A minibinder against ergosterol biosynthetic protein 28

The binder covers a largely helical surface on ergosterol biosynthetic protein 28 from Sordariomycetidae. Along this surface, a stretch of hydrophobic side chains and a glycine gives way to a mix of aromatic and polar residues, with an arginine and a loop at one end. The 75-residue binder meets it mainly with its second and fourth helices.

Target sequence: MDLLKEYLPSTEQGYLPVYLFFIGLVAIGNSAQNYFTLHYTRRIYNGRFVTNHSLPSQTERFDPEDSTSKLKPASSTGKDSEKARDQVTPLAARLFGTYTFMAGVVRMIACYQLENKGMYWLGIWTHVIAAVHFTSEWLGYGTIRFTGPQGFSFAAAYGGMLWMGMQYHYYVQQ

Starting binder sequence: ELEEIIASGKGFYLFLAANDLFQEIAQGGDPATAARDFIDFFNAAKTASLEDIAALYLELIRRREEEEEARRRRR

Structure prediction before any mutation:
Amino acid sequence: MDLLKEYLPSTEQGYLPVYLFFIGLVAIGNSAQNYFTLHYTRRIYNGRFVTNHSLPSQTERFDPEDSTSKLKPASSTGKDSEKARDQVTPLAARLFGTYTFMAGVVRMIACYQLENKGMYWLGIWTHVIAAVHFTSEWLGYGTIRFTGPQGFSFAAAYGGMLWMGMQYHYYVQQ
Amino acid sequence: ELEEIIASGKGFYLFLAANDLFQEIAQGGDPATAARDFIDFFNAAKTASLEDIAALYLELIRRREEEEEARRRRR
Repeated sequence: MDLLKEYLPSTEQGYLPVYLFFIGLVAIGNSAQNYFTLHYTRRIYNGRFVTNHSLPSQTERFDPEDSTSKLKPASSTGKDSEKARDQVTPLAARLFGTYTFMAGVVRMIACYQLENKGMYWLGIWTHVIAAVHFTSEWLGYGTIRFTGPQGFSFAAAYGGMLWMGMQYHYYVQQ
Repeated sequence: ELEEIIASGKGFYLFLAANDLFQEIAQGGDPATAARDFIDFFNAAKTASLEDIAALYLELIRRREEEEEARRRRR
């Protein structure tokens, strides 16, 4: 308990530093987990896909030369095919983990330095990037279907972005 | 006790187990099962070797995958 208390940022000016500390720590833990398992990544990126047979002669086998345009969301066919699969490979989970780790590091550092304009903007950018990514995967690529587990990710991305945006002049020193 | 576990190599797996607990609470898991799993993991960490703790963490992950598969079958 004393160790955790030693590392917590001050709450004298508010709770945003504690929020960033928390979300940064969660991001680092999740990044490490993604190197052990696909489970957490599959829970978020739960969209399922089938081969798009309207494109020229491709097998159902994975083909690194195949663009994502060769796959189409299973929901777009009105089918719940047993051959439908998500796009979460071990490499995809590790790439998401690597991205998440970088975001976590930025948030962990920024939570102690919110008066610094550059650090504050870096904290905001980790939220903007997350919001753009999750929203595009949900509405653009279909790799995310909003079934509930994604709620925390969306709430943190947009909520944190709004919170930091609204309190910029309160925390940042000129 | 806790500081000694954290200082050992076992602290990494304890951190991951704590993160699993949070994710189960926040992201649609069963909070009661997650809490039990974490308590069991923490108690095992007190006496188990580093190799045994790593194996216990992998078993926790396997159980999470089984729980998700069961949920999918229920729709």

The structures and binding effects described here, however plausible, are computed predictions rather than measurements. Each step mutates the reference, meaning the best design so far. Mutated residues always belong to the binder.

The first step makes Asn19→Ile and Gln27→Ala, and for this variant the predicted binding affinity improves. In helix 2, Asn19 hydrogen-bonds to the backbone of target Val26, whereas Ile19 rests against Val26 and Gly29, plausibly a good match for that nonpolar patch. Ala27 gives up a backbone hydrogen bond with target Arg43 but touches both it and Pro149. Binder Tyr57 also gains hydrogen bonds to target Gln33 and Tyr40. Neither mutation can be credited alone, and both enter the reference.

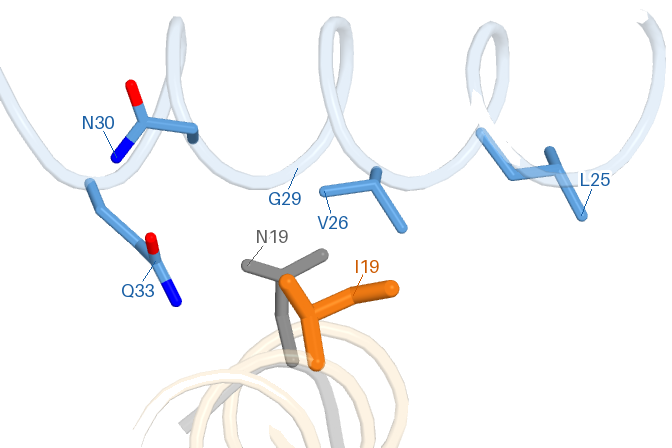
Asn19→Ile near target Val26, Gly29 and Gln33, with the old side chain in gray, the new one in orange and target residues in blue. Here and below, any dashes link polar atoms that lie close in one sampled model; the text counts only contacts that most of the models share.

Binding after Phe15→Ile and Gln23→His is predicted to be far worse than that of the reference. Phe15 lies against target Leu25 and Gly29, while the shorter Ile15 has no lasting contact. His23 still meets target Tyr40 but lacks the glutamine's hydrogen bond to Gln33. Either loss in helix 2 could explain the drop.

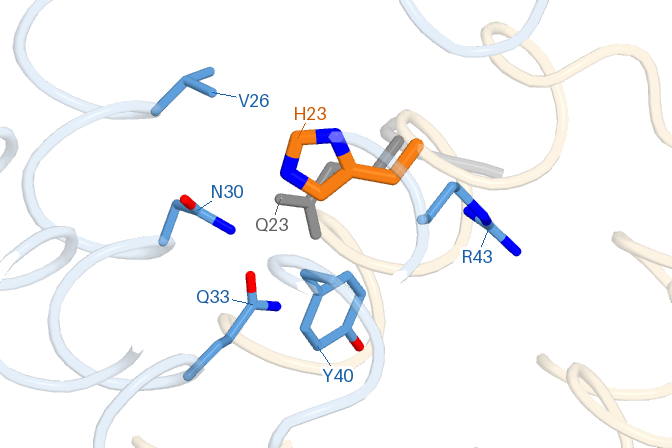
Gln23→His near target Gln33, Tyr40 and Arg43.

Against the reference, Leu16→Gln likely loses on predicted binding. Leu16 spans target Gly29 and Phe36 and has a backbone hydrogen bond with Gln33. Glutamine bonds to the Gly29 backbone but leaves Phe36, and binder Tyr57 loses its hydrogen bonds. A polar group seems a poor trade for hydrophobic cover here.

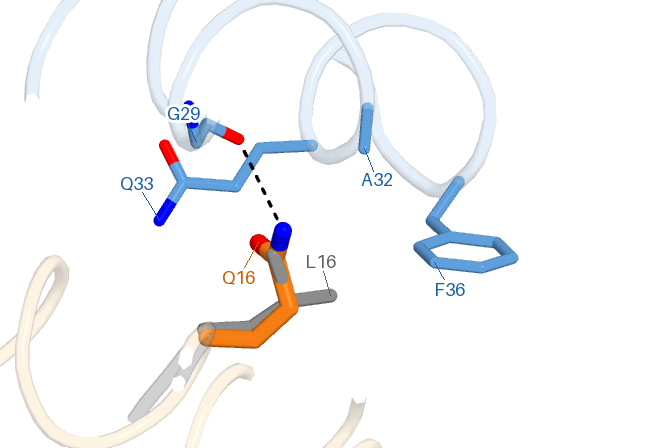
Leu16→Gln near target Gly29, Gln33 and Phe36.

For the Ile61→Val variant, modelled affinity improves. This helix 4 position keeps its contacts with target His39 and Tyr40 and adds Thr37, while binder Arg64 now reaches His39. The smaller side chain may let the helix settle more snugly. Val61 joins the reference.

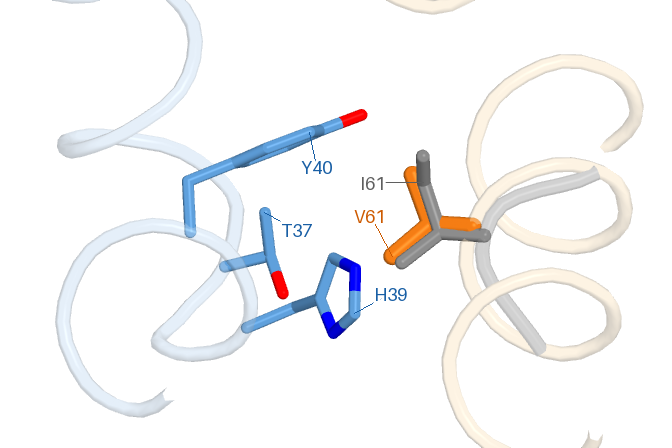
Ile61→Val beside target Thr37, His39 and Tyr40.

With Ile19→Gln and Val61→Ile, expected binding falls far below that of the reference. Gln19 hydrogen-bonds to the backbone of target Val26, as the original asparagine does, and binder Phe22 loses touch with that valine. Ile61 undoes the preceding gain and drops target Thr37. The size of the decline suggests that the polar residue at 19 also carries a cost.

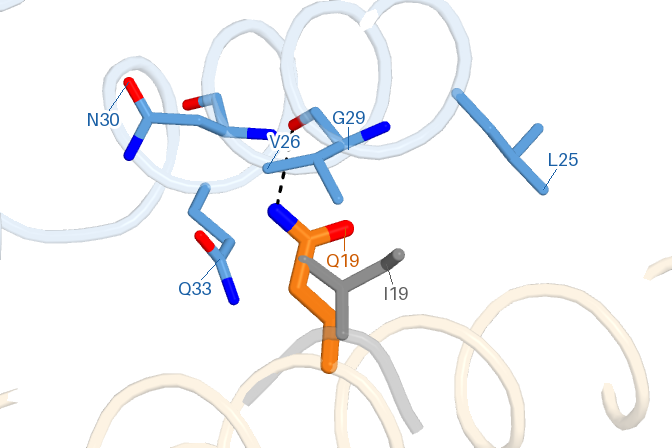
Ile19→Gln near target Val26, Gly29 and Gln33.

Compared with the reference, Phe12→Ser with Tyr57→Glu likely loses heavily on predicted binding. Phe12 covers target Ala32 and Phe36, and Tyr57 hydrogen-bonds to target Gln33 and Tyr40. The variant cannot be placed reliably on the target, so its contacts are unknown. Removing an aromatic ring from each binding helix probably takes away too much support.

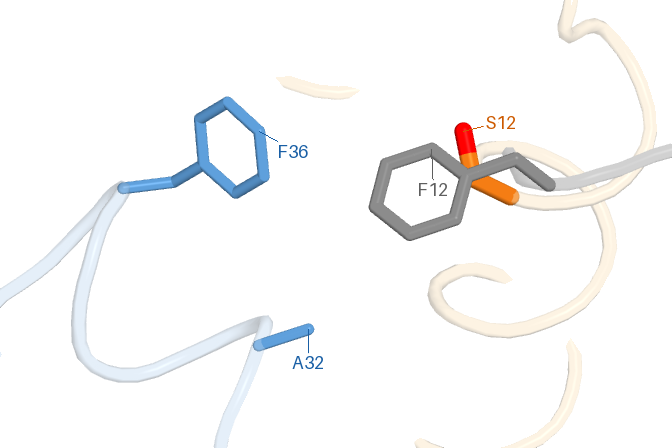
Phe12→Ser near target Ala32 and Phe36, with the variant laid onto the earlier design's pose.

For the variant with Leu58→Phe, Arg64→Val and Arg71→Gly, all in helix 4, computed affinity declines. Phe58 leans on target Phe36, which leucine only grazes, Val64 keeps the contact with target His39, and Gly71 removes a positive charge near target Arg43. These look harmless or helpful, but binder Tyr57 loses its hydrogen bonds and Val61 leaves target Tyr40. Added bulk or a helix-weakening glycine may be responsible.

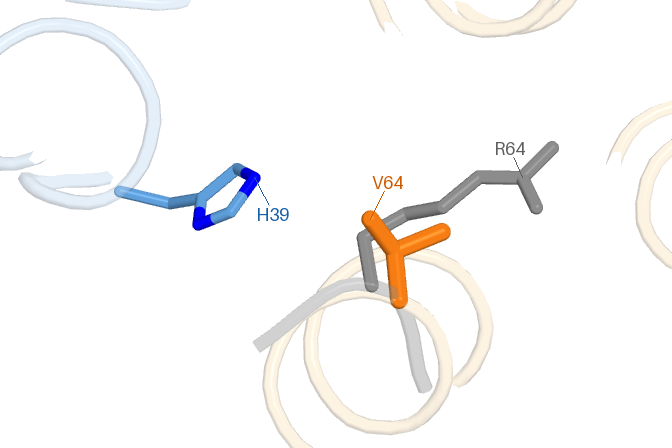
Arg64→Val beside target His39.

Binding after Phe15→Lys and Phe22→Tyr is predicted to be much weaker than that of the reference. Lys15 abandons target Leu25 and Gly29, while Tyr22 keeps the contacts with the target's Phe22, Val26 and Phe152. Position 15 is the likelier culprit, since isoleucine there also loses its hold, although the tyrosine hydroxyl may be unwelcome among nonpolar neighbors.

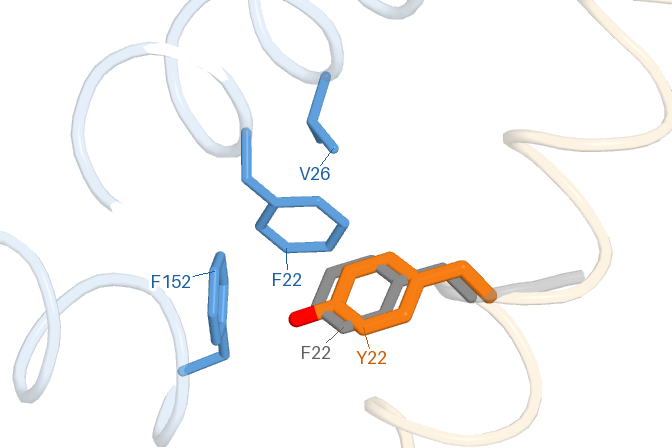
Binder Phe22→Tyr among target Phe22, Val26 and Phe152.

Against the reference, Gln23→His with Leu58→Trp likely loses by a wide margin in predicted binding. No dependable model of the complex emerges. Histidine again replaces the glutamine that bonds to target Gln33, and tryptophan may crowd the space by target Phe36. Their separate effects are unknown.

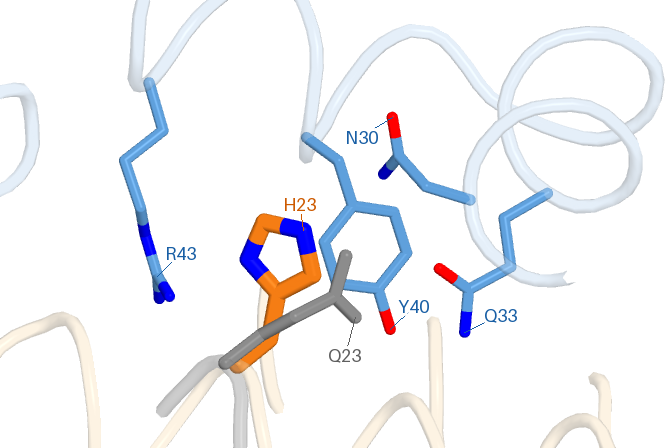
Gln23→His near target Gln33, Tyr40 and Arg43.

For the variant with Tyr13→Phe, Glu67→Gln and Arg72→Glu, predicted affinity improves. Tyr13 in helix 2 only brushes target Phe36, whereas Phe13 packs against it, and binder Leu16 gains contact with target Gln33. Positions 67 and 72 in helix 4 have no steady partner on the target before or after. Better ring packing without the hydroxyl is a plausible cause, but it is not tested alone. All three mutations enter the reference.

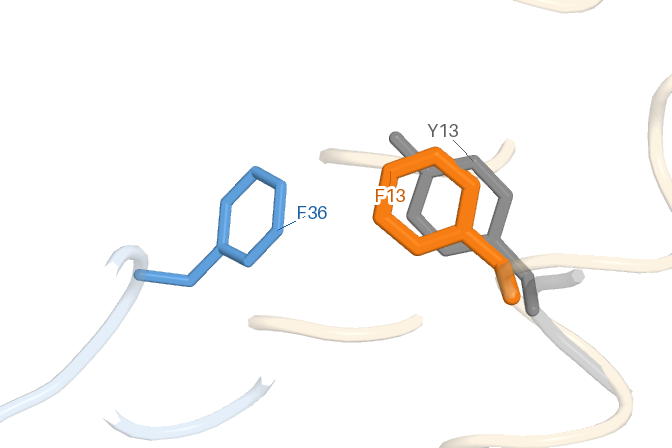
Tyr13→Phe beside target Phe36.

Binding after Glu68→Asp is expected to be worse than that of the reference. Glu68 in helix 4 lies against target Arg43, and Asp68 forms a salt bridge with it, so the contacts do not explain the decline. Aspartate's lower preference for helices may contribute.

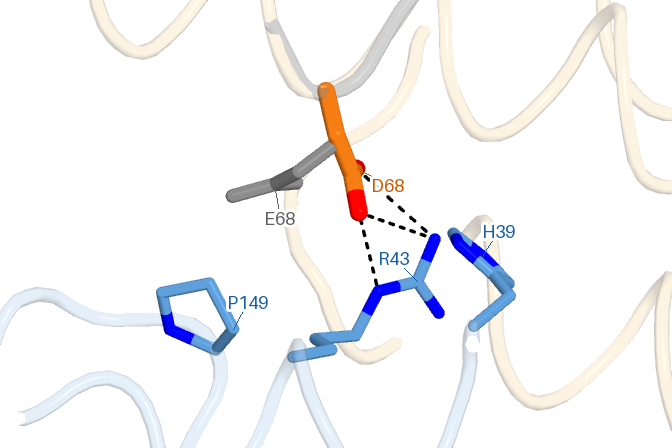
Glu68→Asp near target His39, Arg43 and Pro149.

Against the reference, Phe42→Lys likely ties on predicted binding. Neither residue at this helix 3 position engages the target, and the loss of binder Leu16's packing with target Gln33 has no evident cost. The mutation is not kept.

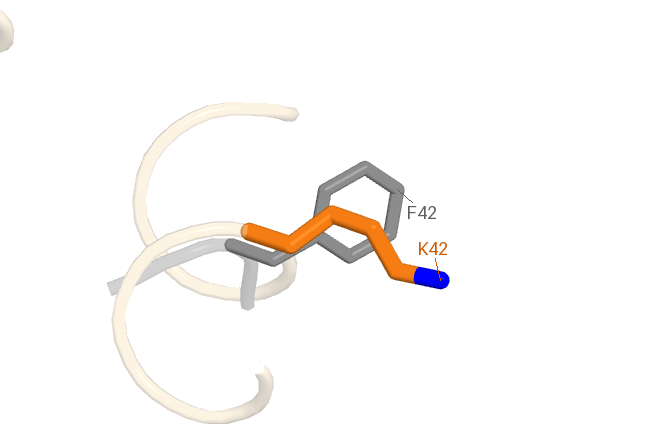
Phe42→Lys, with no target residue close enough to draw.

For the Phe22→Asp and Glu24→Met variant, modelled affinity declines sharply, and its position on the target becomes uncertain. Aspartate puts a charge where a ring meets the target's Phe22, Val26 and Phe152, and methionine cannot replace the salt bridge from Glu24 to target Arg43. Either could be damaging.

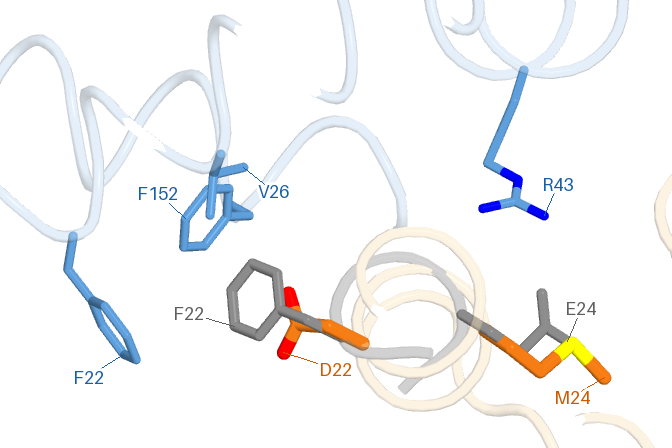
Binder Phe22→Asp and Glu24→Met near target Phe22, Val26, Arg43 and Phe152.

Predicted binding after Ala55→Arg is on par with that of the reference. Although it lies in helix 4, this position makes no stable target contact with either side chain, which probably explains the tolerance. The reference keeps alanine.

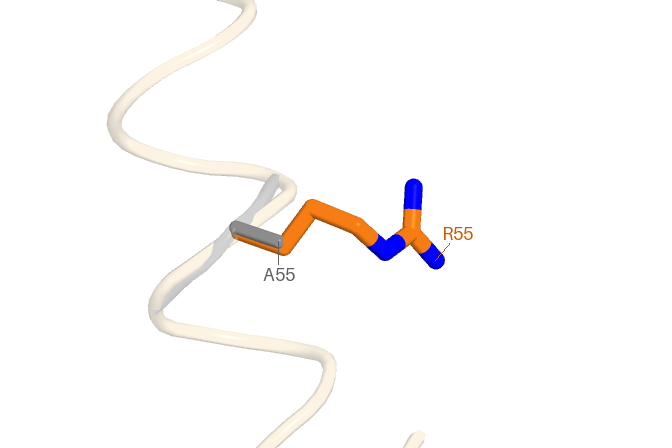
Ala55→Arg, with no target residue close enough to draw.

Set against the reference, Ser8→Ala with Ala55→Arg likely ties on computed binding. Position 8 in helix 1, like 55, stays clear of the target. Binder Arg75 picks up a contact with target Thr147 without apparent benefit, and neither mutation is kept.

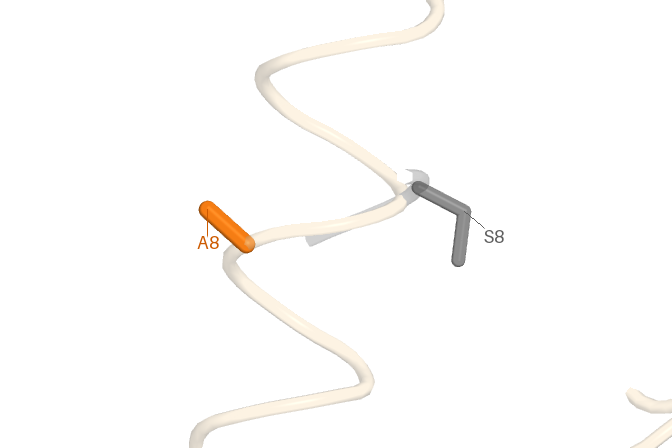
Ser8→Ala, with the old binder laid onto the new pose and no target residue close enough to draw.

For the variant with Ile19→Val, Ala27→Pro and Arg64→Lys, expected affinity declines steeply. Val19 touches target Gly29 and Gln33 but no longer Val26. Pro27 leaves target Arg43 and only skims Gly148 and Pro149, while Lys64 still meets target His39. Binder Phe15, Leu16 and Tyr57 also lose contacts. Shortening residue 19 or distorting helix 2 with proline could each account for this.

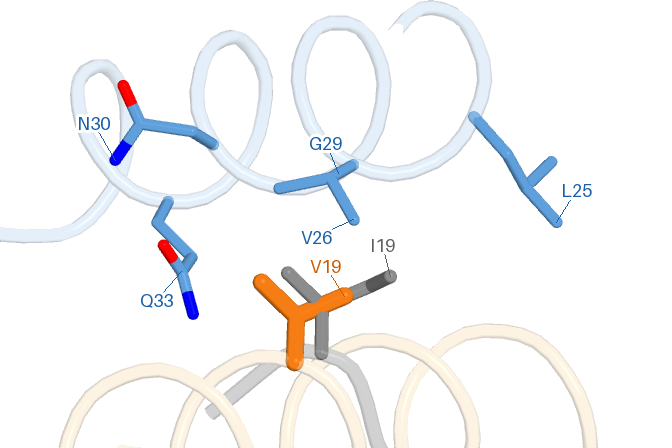
Ile19→Val near target Val26, Gly29 and Gln33.

Binding after Asp30→Ser and Ala35→Leu is predicted to match that of the reference. These positions, in a loop and in helix 3, have no persistent target contact in either form. The reference stays unchanged.

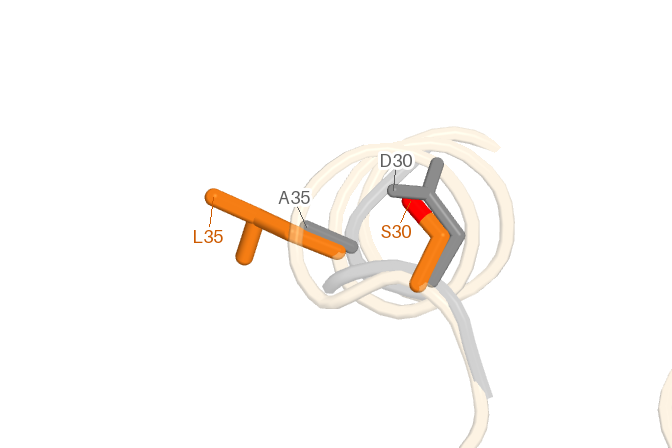
Asp30→Ser and Ala35→Leu, with no target residue close enough to draw.

The best design overall carries Tyr13→Phe, Asn19→Ile, Gln27→Ala, Ile61→Val, Glu67→Gln and Arg72→Glu. It is predicted to bind far better than the starting binder, with a confidently modelled interface.

Final binder sequence: ELEEIIASGKGFFLFLAAIDLFQEIAAGGDPATAARDFIDFFNAAKTASLEDIAALYLELVRRREEQEEARERRR

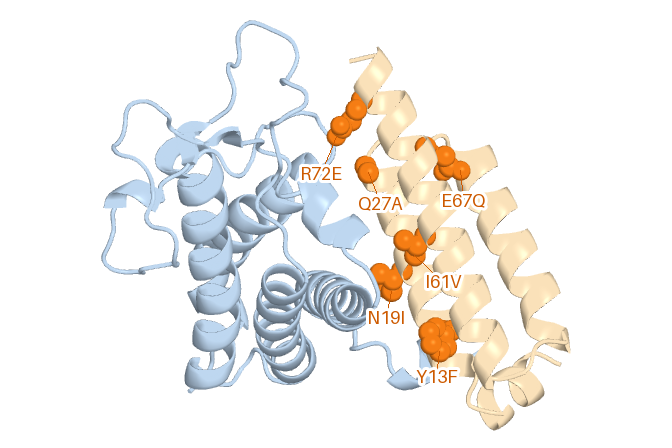
The whole final complex, with the target in pale blue, the binder in pale orange and side chains that differ from the start as orange spheres.

On this target, the predictions favor a hydrophobic face along binder helix 2. Phe12, Phe13 and Leu16 gather around target Phe36, Phe15 and Ile19 cover the stretch from target Leu25 to Gly29, and binder Phe22 meets the target's Phe22, Val26 and Phe152. Polar partners belong alongside: Gln23 for target Gln33, Asp20 for Tyr40, Tyr57 for both, and Glu24 for Arg43. Compact side chains suit positions 27 and 61, with alanine and valine in the best design, though only Val61 is tested alone.

The predictions disfavor glutamine at 16 and aspartate at 68, even though each brings a new hydrogen bond or salt bridge. With less certainty, because the mutations come in groups, they also argue against removing the rings at 12, 15, 22 or 57, a polar or shorter residue at 19, histidine at 23, proline at 27 and aromatic bulk at 58. The mutations tried at 8, 30, 35, 42 and 55, away from the interface, leave predicted binding about the same.